# Reading an antibody interface on ribosomal protein uS8

How does an antibody hold a surface that mixes acids, bases and greasy side chains within a small area? Covering hydrocarbon tends to pay, but stripping water from a neighbouring charge has a price. That is the problem posed by this site on small ribosomal subunit protein uS8, from flowering plants (Mesangiospermae).

Here is the target: MVRISVLNDALKSMFNAEKRGKRQVMIRPSSKVIIKFLIVMQKHGYIGEFEYVDDHRSGKIVVELNGRLNKCGVISPRFDVGVKEIEGWTARLLPSRQFGYIVLTTSAGIMDHEEARRKNVGGKVLGFFY

And here is the starting antibody Fv: VH: QVQLQESGPGLVKPSETLSLTCTVSGFSIQGRFWHWVRQAPGKGLEWLGVIFDEEYKWYNTPFTSRLTISVDTSKNQFSLKLSSVTAADTAVYYCARFGNFGISHWGQGTLVTVSS VL: EIVLTQSPDFQSVTPKEKVTITCRASQSVGRYLHWYQQKPDQSPKLLIKHASTLESGIPSRFSGSGSGTDFTLTINSLEAEDAATYYCQQHINFLSTFGQGTKLEIK

The predicted pose of the binder on its target:
Amino acid sequence: MVRISVLNDALKSMFNAEKRGKRQVMIRPSSKVIIKFLIVMQKHGYIGEFEYVDDHRSGKIVVELNGRLNKCGVISPRFDVGVKEIEGWTARLLPSRQFGYIVLTTSAGIMDHEEARRKNVGGKVLGFFY
Amino acid sequence: QVQLQESGPGLVKPSETLSLTCTVSGFSIQGRFWHWVRQAPGKGLEWLGVIFDEEYKWYNTPFTSRLTISVDTSKNQFSLKLSSVTAADTAVYYCARFGNFGISHWGQGTLVTVSS
Amino acid sequence: EIVLTQSPDFQSVTPKEKVTITCRASQSVGRYLHWYQQKPDQSPKLLIKHASTLESGIPSRFSGSGSGTDFTLTINSLEAEDAATYYCQQHINFLSTFGQGTKLEIK
């Protein structure tokens, strides 16, 4: 049995759709992790609105693309990251300190690295976008 | 057709909690952003906050200490609680959906008066 | 926090004249700027979405223009029924703000 990362597939779908200049993309299946990742992206204006669509199966998400997403991806494995280590991860994954975000899963929820620093929490790296 | 309907007491005493419910019909509230907006008599529209689910909600800065927005997917409802009210909180309260791709749905509005 | 500033706050206008209302955003909202009309004791009514797209059922005398930070609502031949308060709204992400409103009255 081959296990496929649902989050990875969703982010690849979004990246590929943005590269092709599409104004929206449909993501299947939906999941809580995907929705939480999308909320972080939307908060920073890298995507437009999105909506859950009940298809009486695992659900779908329609995401509006606004041309601001240059890249996004999942980091595997989910490395542990302390608050002090966040800066090193931004240097490795992002084009610059002022551009893009790392998404973490923490005991306080899924959030970007700036919120994690403000809340003084560490966690595990999920992915990034810029 | 999507319809939003506000309900709750029209009169609230000072220092008490204003509580309103928005019932959504014709459309599932799950997986979408739902808003509260108010308008004091003779004043402009004031955005109060938004909820996606219990984990993801945001409030306008002046209200962060007093405002709670909640969702109940089993009843297809979302709600507003504003604590420690004063006469300045007298307003028409609207629930709304500012939807994907330019959709705009508003309730009728309900007047809440804060008075002894 | 994105602040929207409308101009003018109030205008008394003659029927059949052209009316222009402006909205300035404190930072770019792209084209995610919408215009509403509100008459007394009514919910706001969407007129223009995404800066320039006329909502279904809205008369063609209404038009919108702009992008980024500067936006304009135009009524090309004002009618008596257009006396109302007009609001701009930004909705670039799930957060939203409104302009302070522009009240139009008929002379």

Every structure and binding outcome here comes from computation, not measurement. Antibody residues carry the prefix VH or VL, and residues without one belong to the target. Numbering runs sequentially along each chain, following no antibody convention. Each mutant is compared with the parent sequence, meaning the best design at that point.

## 1. VH F52P

We begin in CDR-H2, with proline replacing phenylalanine. The starting antibody cannot be placed reliably on the target, so the ring's partners are unknown. The swap leads to a predicted affinity loss. The mutant's placement is also uncertain, leaving no contacts to explain why, and we keep the starting sequence.

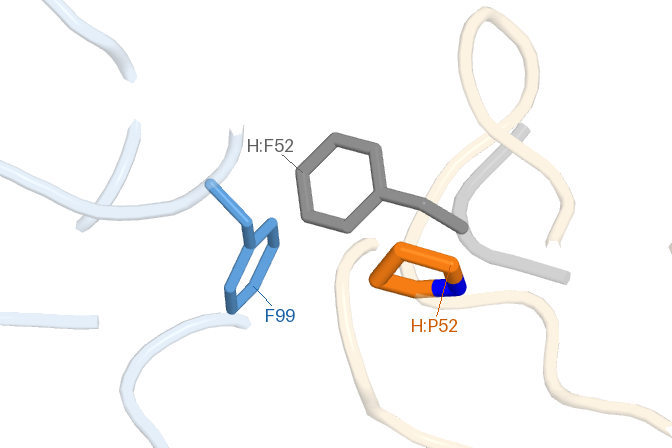
VH F52P near target F99, with the old binder laid onto the new pose, the old side chain in gray, the new in orange and the target in blue. These views use one predicted model apiece and draw its polar contacts as dashes; the text follows the consensus of the predictions, so the two can differ.

## 2. VH N100D + VL F94D

Aspartates replace an asparagine in CDR-H3 and a phenylalanine in CDR-L3, neither with known contacts. The predicted interaction suffers. Still lacking a trustworthy pose, we cannot say why, or which swap is responsible. Both are dropped.

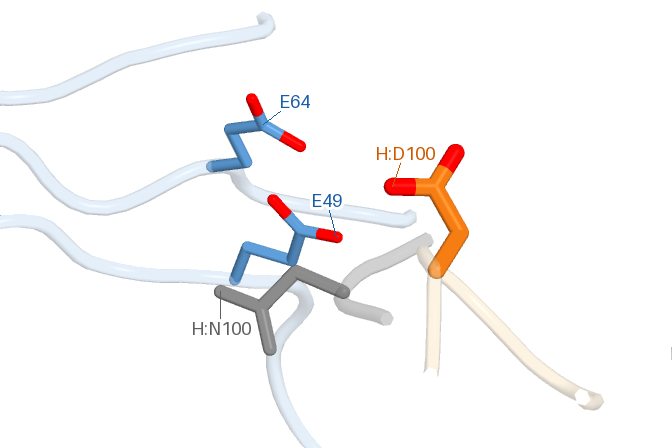
VH N100D near target E49 and E64, with the old binder laid onto the new pose.

## 3. VH G31F

In CDR-H1, a glycine with no assignable partners becomes phenylalanine. This mutant is predicted to be a far stronger binder than the parent sequence. A well-defined complex emerges, with the ring against target K32, I35 and Y52. A side chain reaching these residues probably supplies an anchor that glycine cannot. We carry the swap forward.

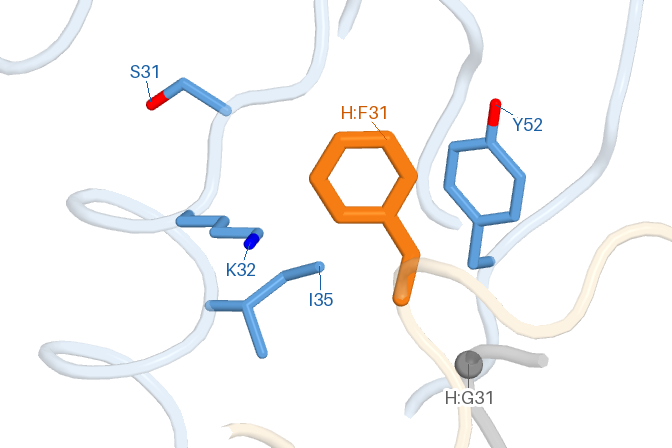
VH G31F among target S31, K32, I35 and Y52.

## 4. VL H50R

Arginine replaces a CDR-L2 histidine that rests against target E49 and hydrogen-bonds to it. The mutant is expected to bind less avidly. Arginine forms a salt bridge with E64 instead, and VH contacts rearrange, with VH F52 leaving K32 and K36. The longer side chain may shift the whole fit, so histidine stays.

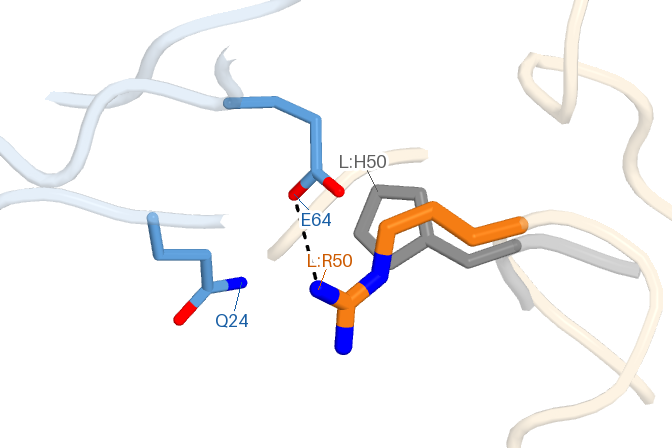
VL H50R near target Q24 and E64, with the old binder laid onto the new pose.

## 5. VH F52M

Now methionine replaces the CDR-H2 phenylalanine, which lies against target K32, I35 and K36. The modelled hold becomes looser. Methionine keeps only I35, while VH N100 loses F50 and its backbone hydrogen bond to E51. A flexible chain apparently covers this helix less well than a flat ring, and we keep phenylalanine.

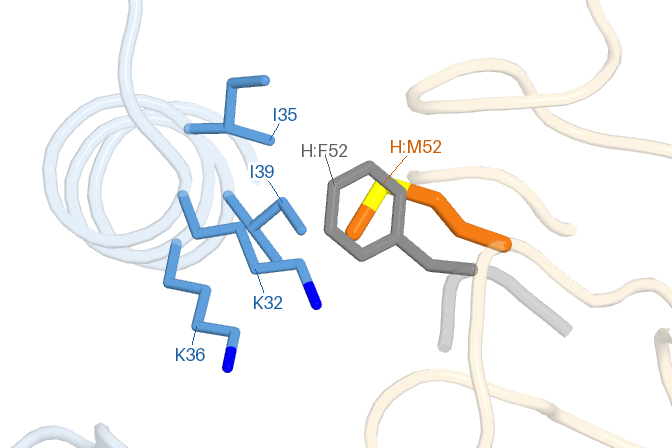
VH F52M beside target K32, I35, K36 and I39.

## 6. VH F31Y

This swap adds a hydroxyl to the ring touching target K32, I35 and Y52. Predicted affinity comes out roughly level. Tyrosine meets the same residues, suggesting that the hydroxyl fits but adds little. The parent sequence stands.

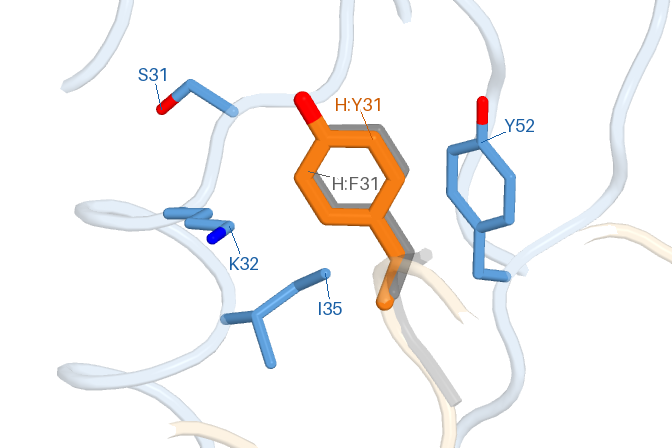
VH F31Y among target S31, K32, I35 and Y52.

## 7. VH R32H

Next door in CDR-H1, an arginine leaning on target Y52 becomes histidine. The computed interaction benefits. Histidine retains Y52 and adds a hydrogen bond to E51. That bond may help, as may removing a positive charge from a loop close to target K32. Histidine joins the parent sequence.

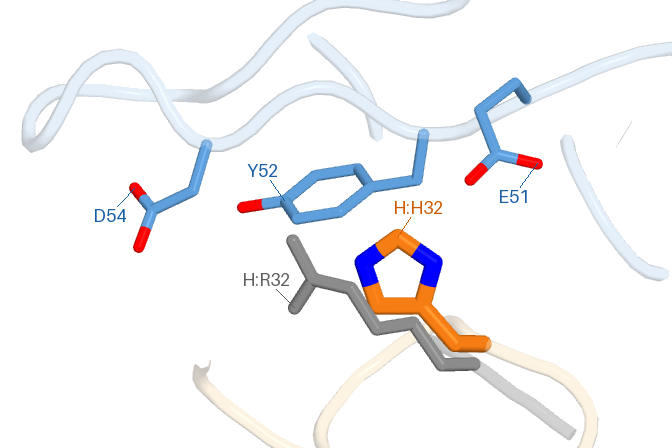
VH R32H with target E51, Y52 and D54.

## 8. VL F94S

Serine replaces the CDR-L3 phenylalanine that covers target I39 and Q42. The mutant is predicted to be about as effective a binder as the parent sequence. Serine makes no lasting contact, and VH H32 loses its bond to E51, but VL N93 gains a hydrogen bond to Q42. The ring seems dispensable, or its loss is offset. We leave the parent sequence unchanged.

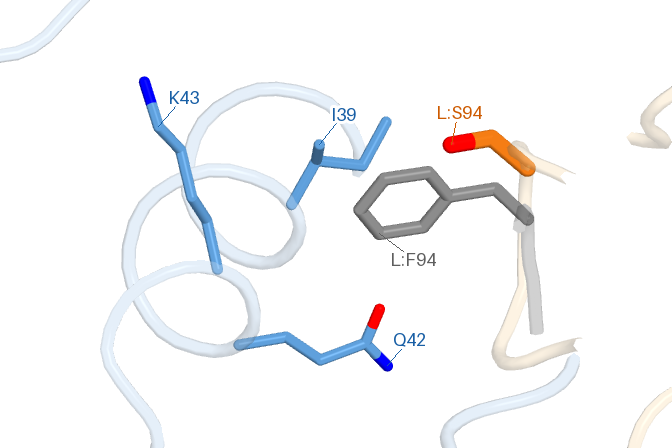
VL F94S beside target I39, Q42 and K43.

## 9. VH F52Y + VL R31F

Here VH F52, touching target K32, I35 and K36, becomes tyrosine, while VL R31 in CDR-L1, salt-bridged to E64, becomes phenylalanine. The pair is expected to bind less avidly. The tyrosine contacts I35 and I39, leaving the lysines, and the new phenylalanine finds no stable partner. Either loss could account for the result, and neither swap is kept.

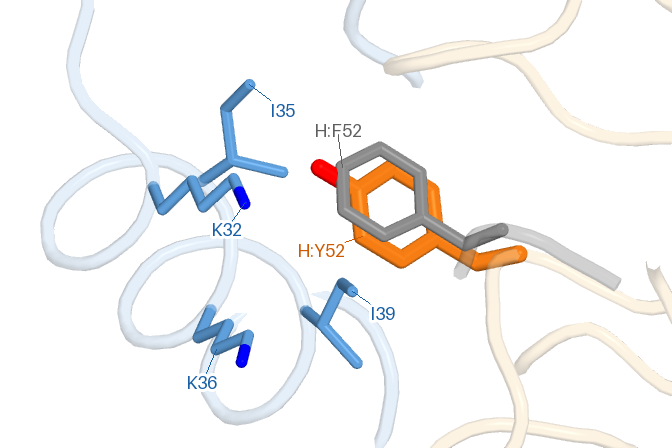
VH F52Y beside target K32, I35, K36 and I39.

## 10. VH D53R + VH F101S

Arginine replaces a CDR-H2 aspartate that pairs with target K32 and K36. Serine replaces a CDR-H3 phenylalanine that touches V62 and bonds to E49 through its backbone. The predicted hold is far looser, and the complex can no longer be modelled reliably. Facing lysines with a positive charge and removing a ring are both plausible causes, which we cannot separate. Both swaps are discarded.

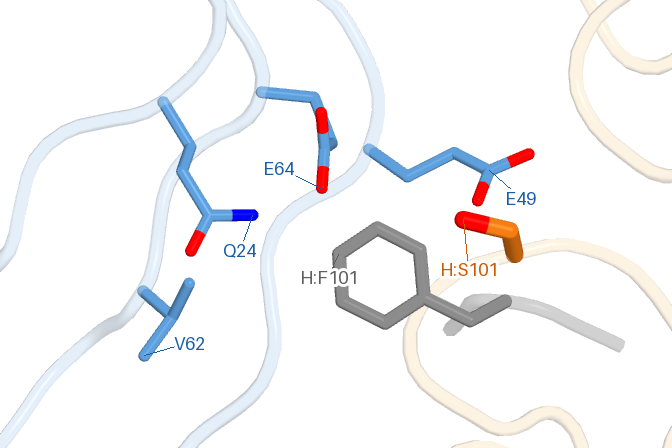
VH F101S with target Q24, E49, V62 and E64.

## 11. VH F31T

Back in CDR-H1, threonine replaces the ring spanning target K32, I35 and Y52. The result is a large loss of predicted affinity. Threonine reaches only Y52, and the hydrogen bonds from VH H32 to E51 and the VH F101 backbone to E49 disappear. Engaging K32 and I35 from here appears to matter, so phenylalanine remains.

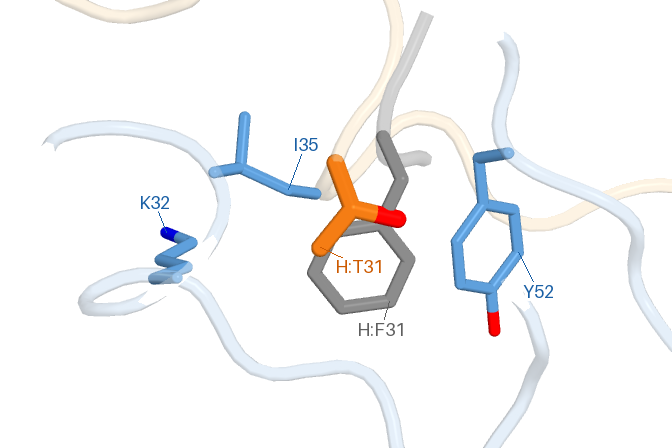
VH F31T with target K32, I35 and Y52.

## 12. VH F52M

We revisit methionine, now with VH H32 in place. The outgoing ring still touches target K32, I35 and K36. The modelled interaction suffers again. Methionine reaches I35 and I39 but neither lysine, which suggests that contact with the isoleucines alone cannot match the ring's fit. The parent sequence is retained.

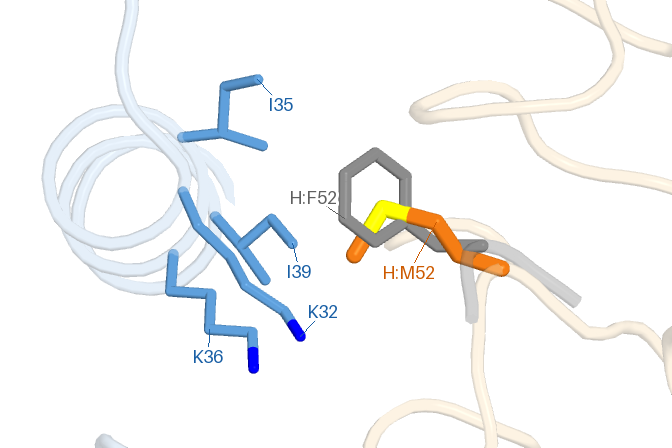
VH F52M with target K32, I35, K36 and I39.

## 13. VH F31D + VH Y56F

Aspartate replaces the ring against target K32, I35 and Y52. Phenylalanine replaces a CDR-H2 tyrosine that lies on K36 and I39 and hydrogen-bonds to the I110 backbone. The mutant is computed to bind about as well as the parent sequence, which stays.

The aspartate keeps I35 and Y52 and forms a salt bridge with K32, so charge pairing may stand in for a ring. VH F56 keeps its packing but loses the hydrogen bond. One swap could, however, be masking the other.

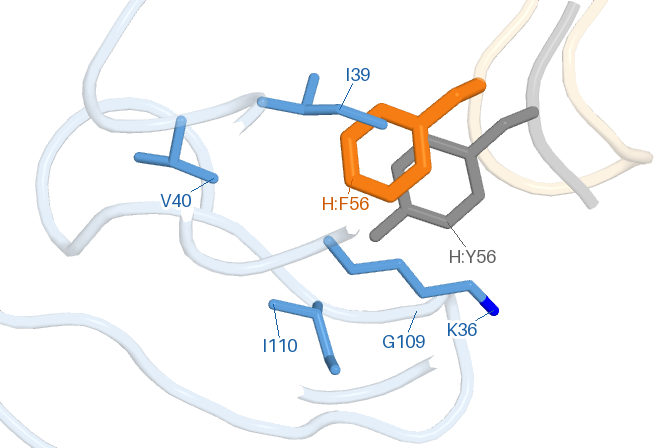
VH Y56F among target K36, I39, V40, G109 and I110.

## 14. VH G99S

In CDR-H3, a glycine that just grazes target E51 becomes serine. We get a prediction of less avid binding. Serine also only brushes E51, but that glutamate loses its hydrogen bond with VH H32 and its salt bridge with VH R97. Other contacts form, so the explanation is uncertain; perhaps the loop fits best with glycine's flexibility. Glycine stays.

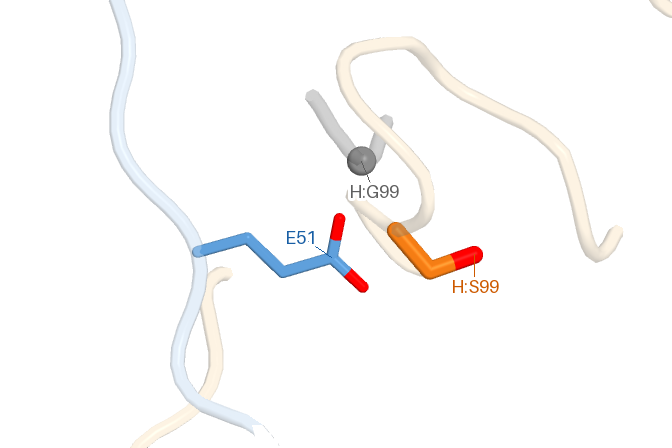
VH G99S beside target E51.

## 15. VH I103L + VL G30D

An isoleucine in CDR-H3 becomes leucine, and a glycine in CDR-L1 becomes aspartate. Neither original residue touches the target consistently. The predicted hold is tighter.

The aspartate forms a salt bridge with target R68, while the leucine remains out of contact. Elsewhere, VH Q30 bonds to K32, E51 trades VH H32 and VH R97 for the VH F101 backbone, and VL R31 approaches the like-charged R23. The new salt bridge is the easiest explanation, but neither swap is tested alone. Both go forward.

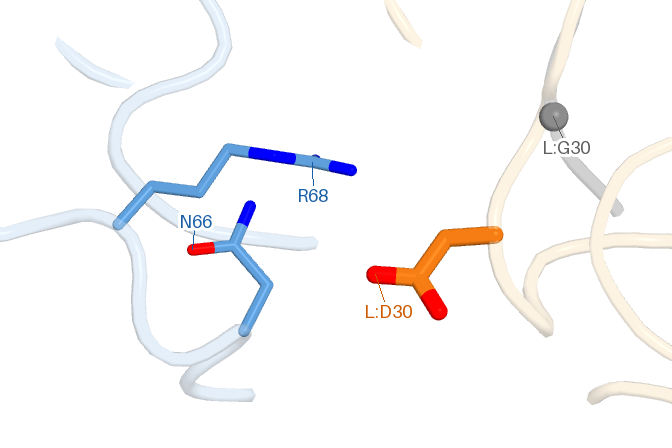
VL G30D with target N66 and R68.

## 16. VH Y56D

Aspartate replaces the tyrosine that rests on target K36 and I39 and bonds to the I110 backbone. The swap brings a predicted affinity gain. The I110 bond goes, but aspartate forms a salt bridge with K36 and still touches I39. Nearby, VH F52 picks up I39, and K32 exchanges its bond with VH Q30 for a salt bridge with VH D53. Better charge matching probably outweighs the lost bonds, and we keep the swap.

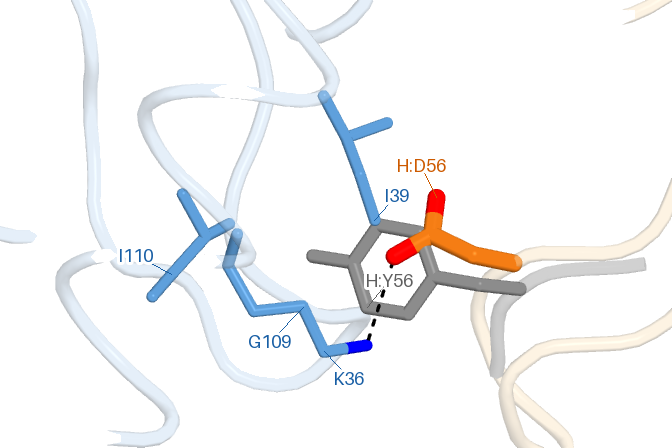
VH Y56D among target K36, I39, G109 and I110.

## What this surface asks of a binder

The best design overall carries VH G31F + VH R32H + VH Y56D + VH I103L + VL G30D, and is predicted to bind far better than the start.

Here is its sequence: VH: QVQLQESGPGLVKPSETLSLTCTVSGFSIQFHFWHWVRQAPGKGLEWLGVIFDEEDKWYNTPFTSRLTISVDTSKNQFSLKLSSVTAADTAVYYCARFGNFGLSHWGQGTLVTVSS VL: EIVLTQSPDFQSVTPKEKVTITCRASQSVDRYLHWYQQKPDQSPKLLIKHASTLESGIPSRFSGSGSGTDFTLTINSLEAEDAATYYCQQHINFLSTFGQGTKLEIK

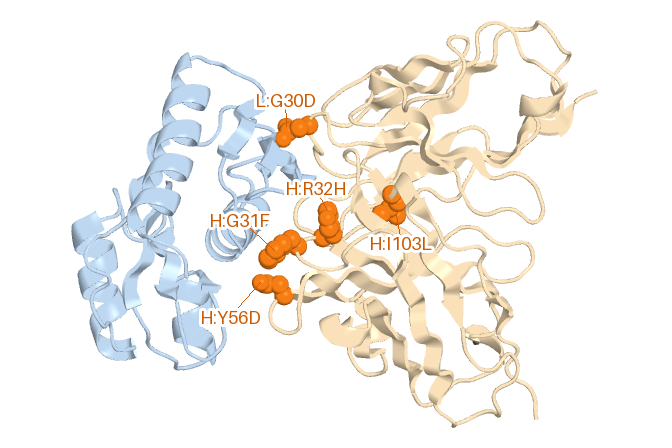
The whole final complex, with the target in pale blue, the binder in pale orange and side chains that differ from the start as orange spheres.

Along the target helix, the predictions favor rings on the hydrophobic surface and acids beside the lysines. VH 31 does well with phenylalanine or tyrosine against K32, I35 and Y52, with aspartate a possible alternative. VH 52 prefers phenylalanine over I35, K36 and I39, supported at I39 by VH F33 and VH W58. VH D53, VH E55 and VH D56 all pair with K36, and VH D53 also reaches K32.

Across the acidic strands, they favor packing and hydrogen bonds. VH F101 spreads from E49 to V62 and E64, the CDR-H3 backbone bonds to E51, VH H32 rests on Y52, and VL H34 and VL H50 bond to E49. An acid at VL 30 may help, although its bridge to R68 is not a steady feature of the final model.

The predictions argue against glycine or threonine at VH 31, proline or methionine at VH 52, serine at VH 99, and arginine at VL 50, despite its salt bridge. They also warn strongly against reversing the charge at VH 53 while removing the ring at VH 101.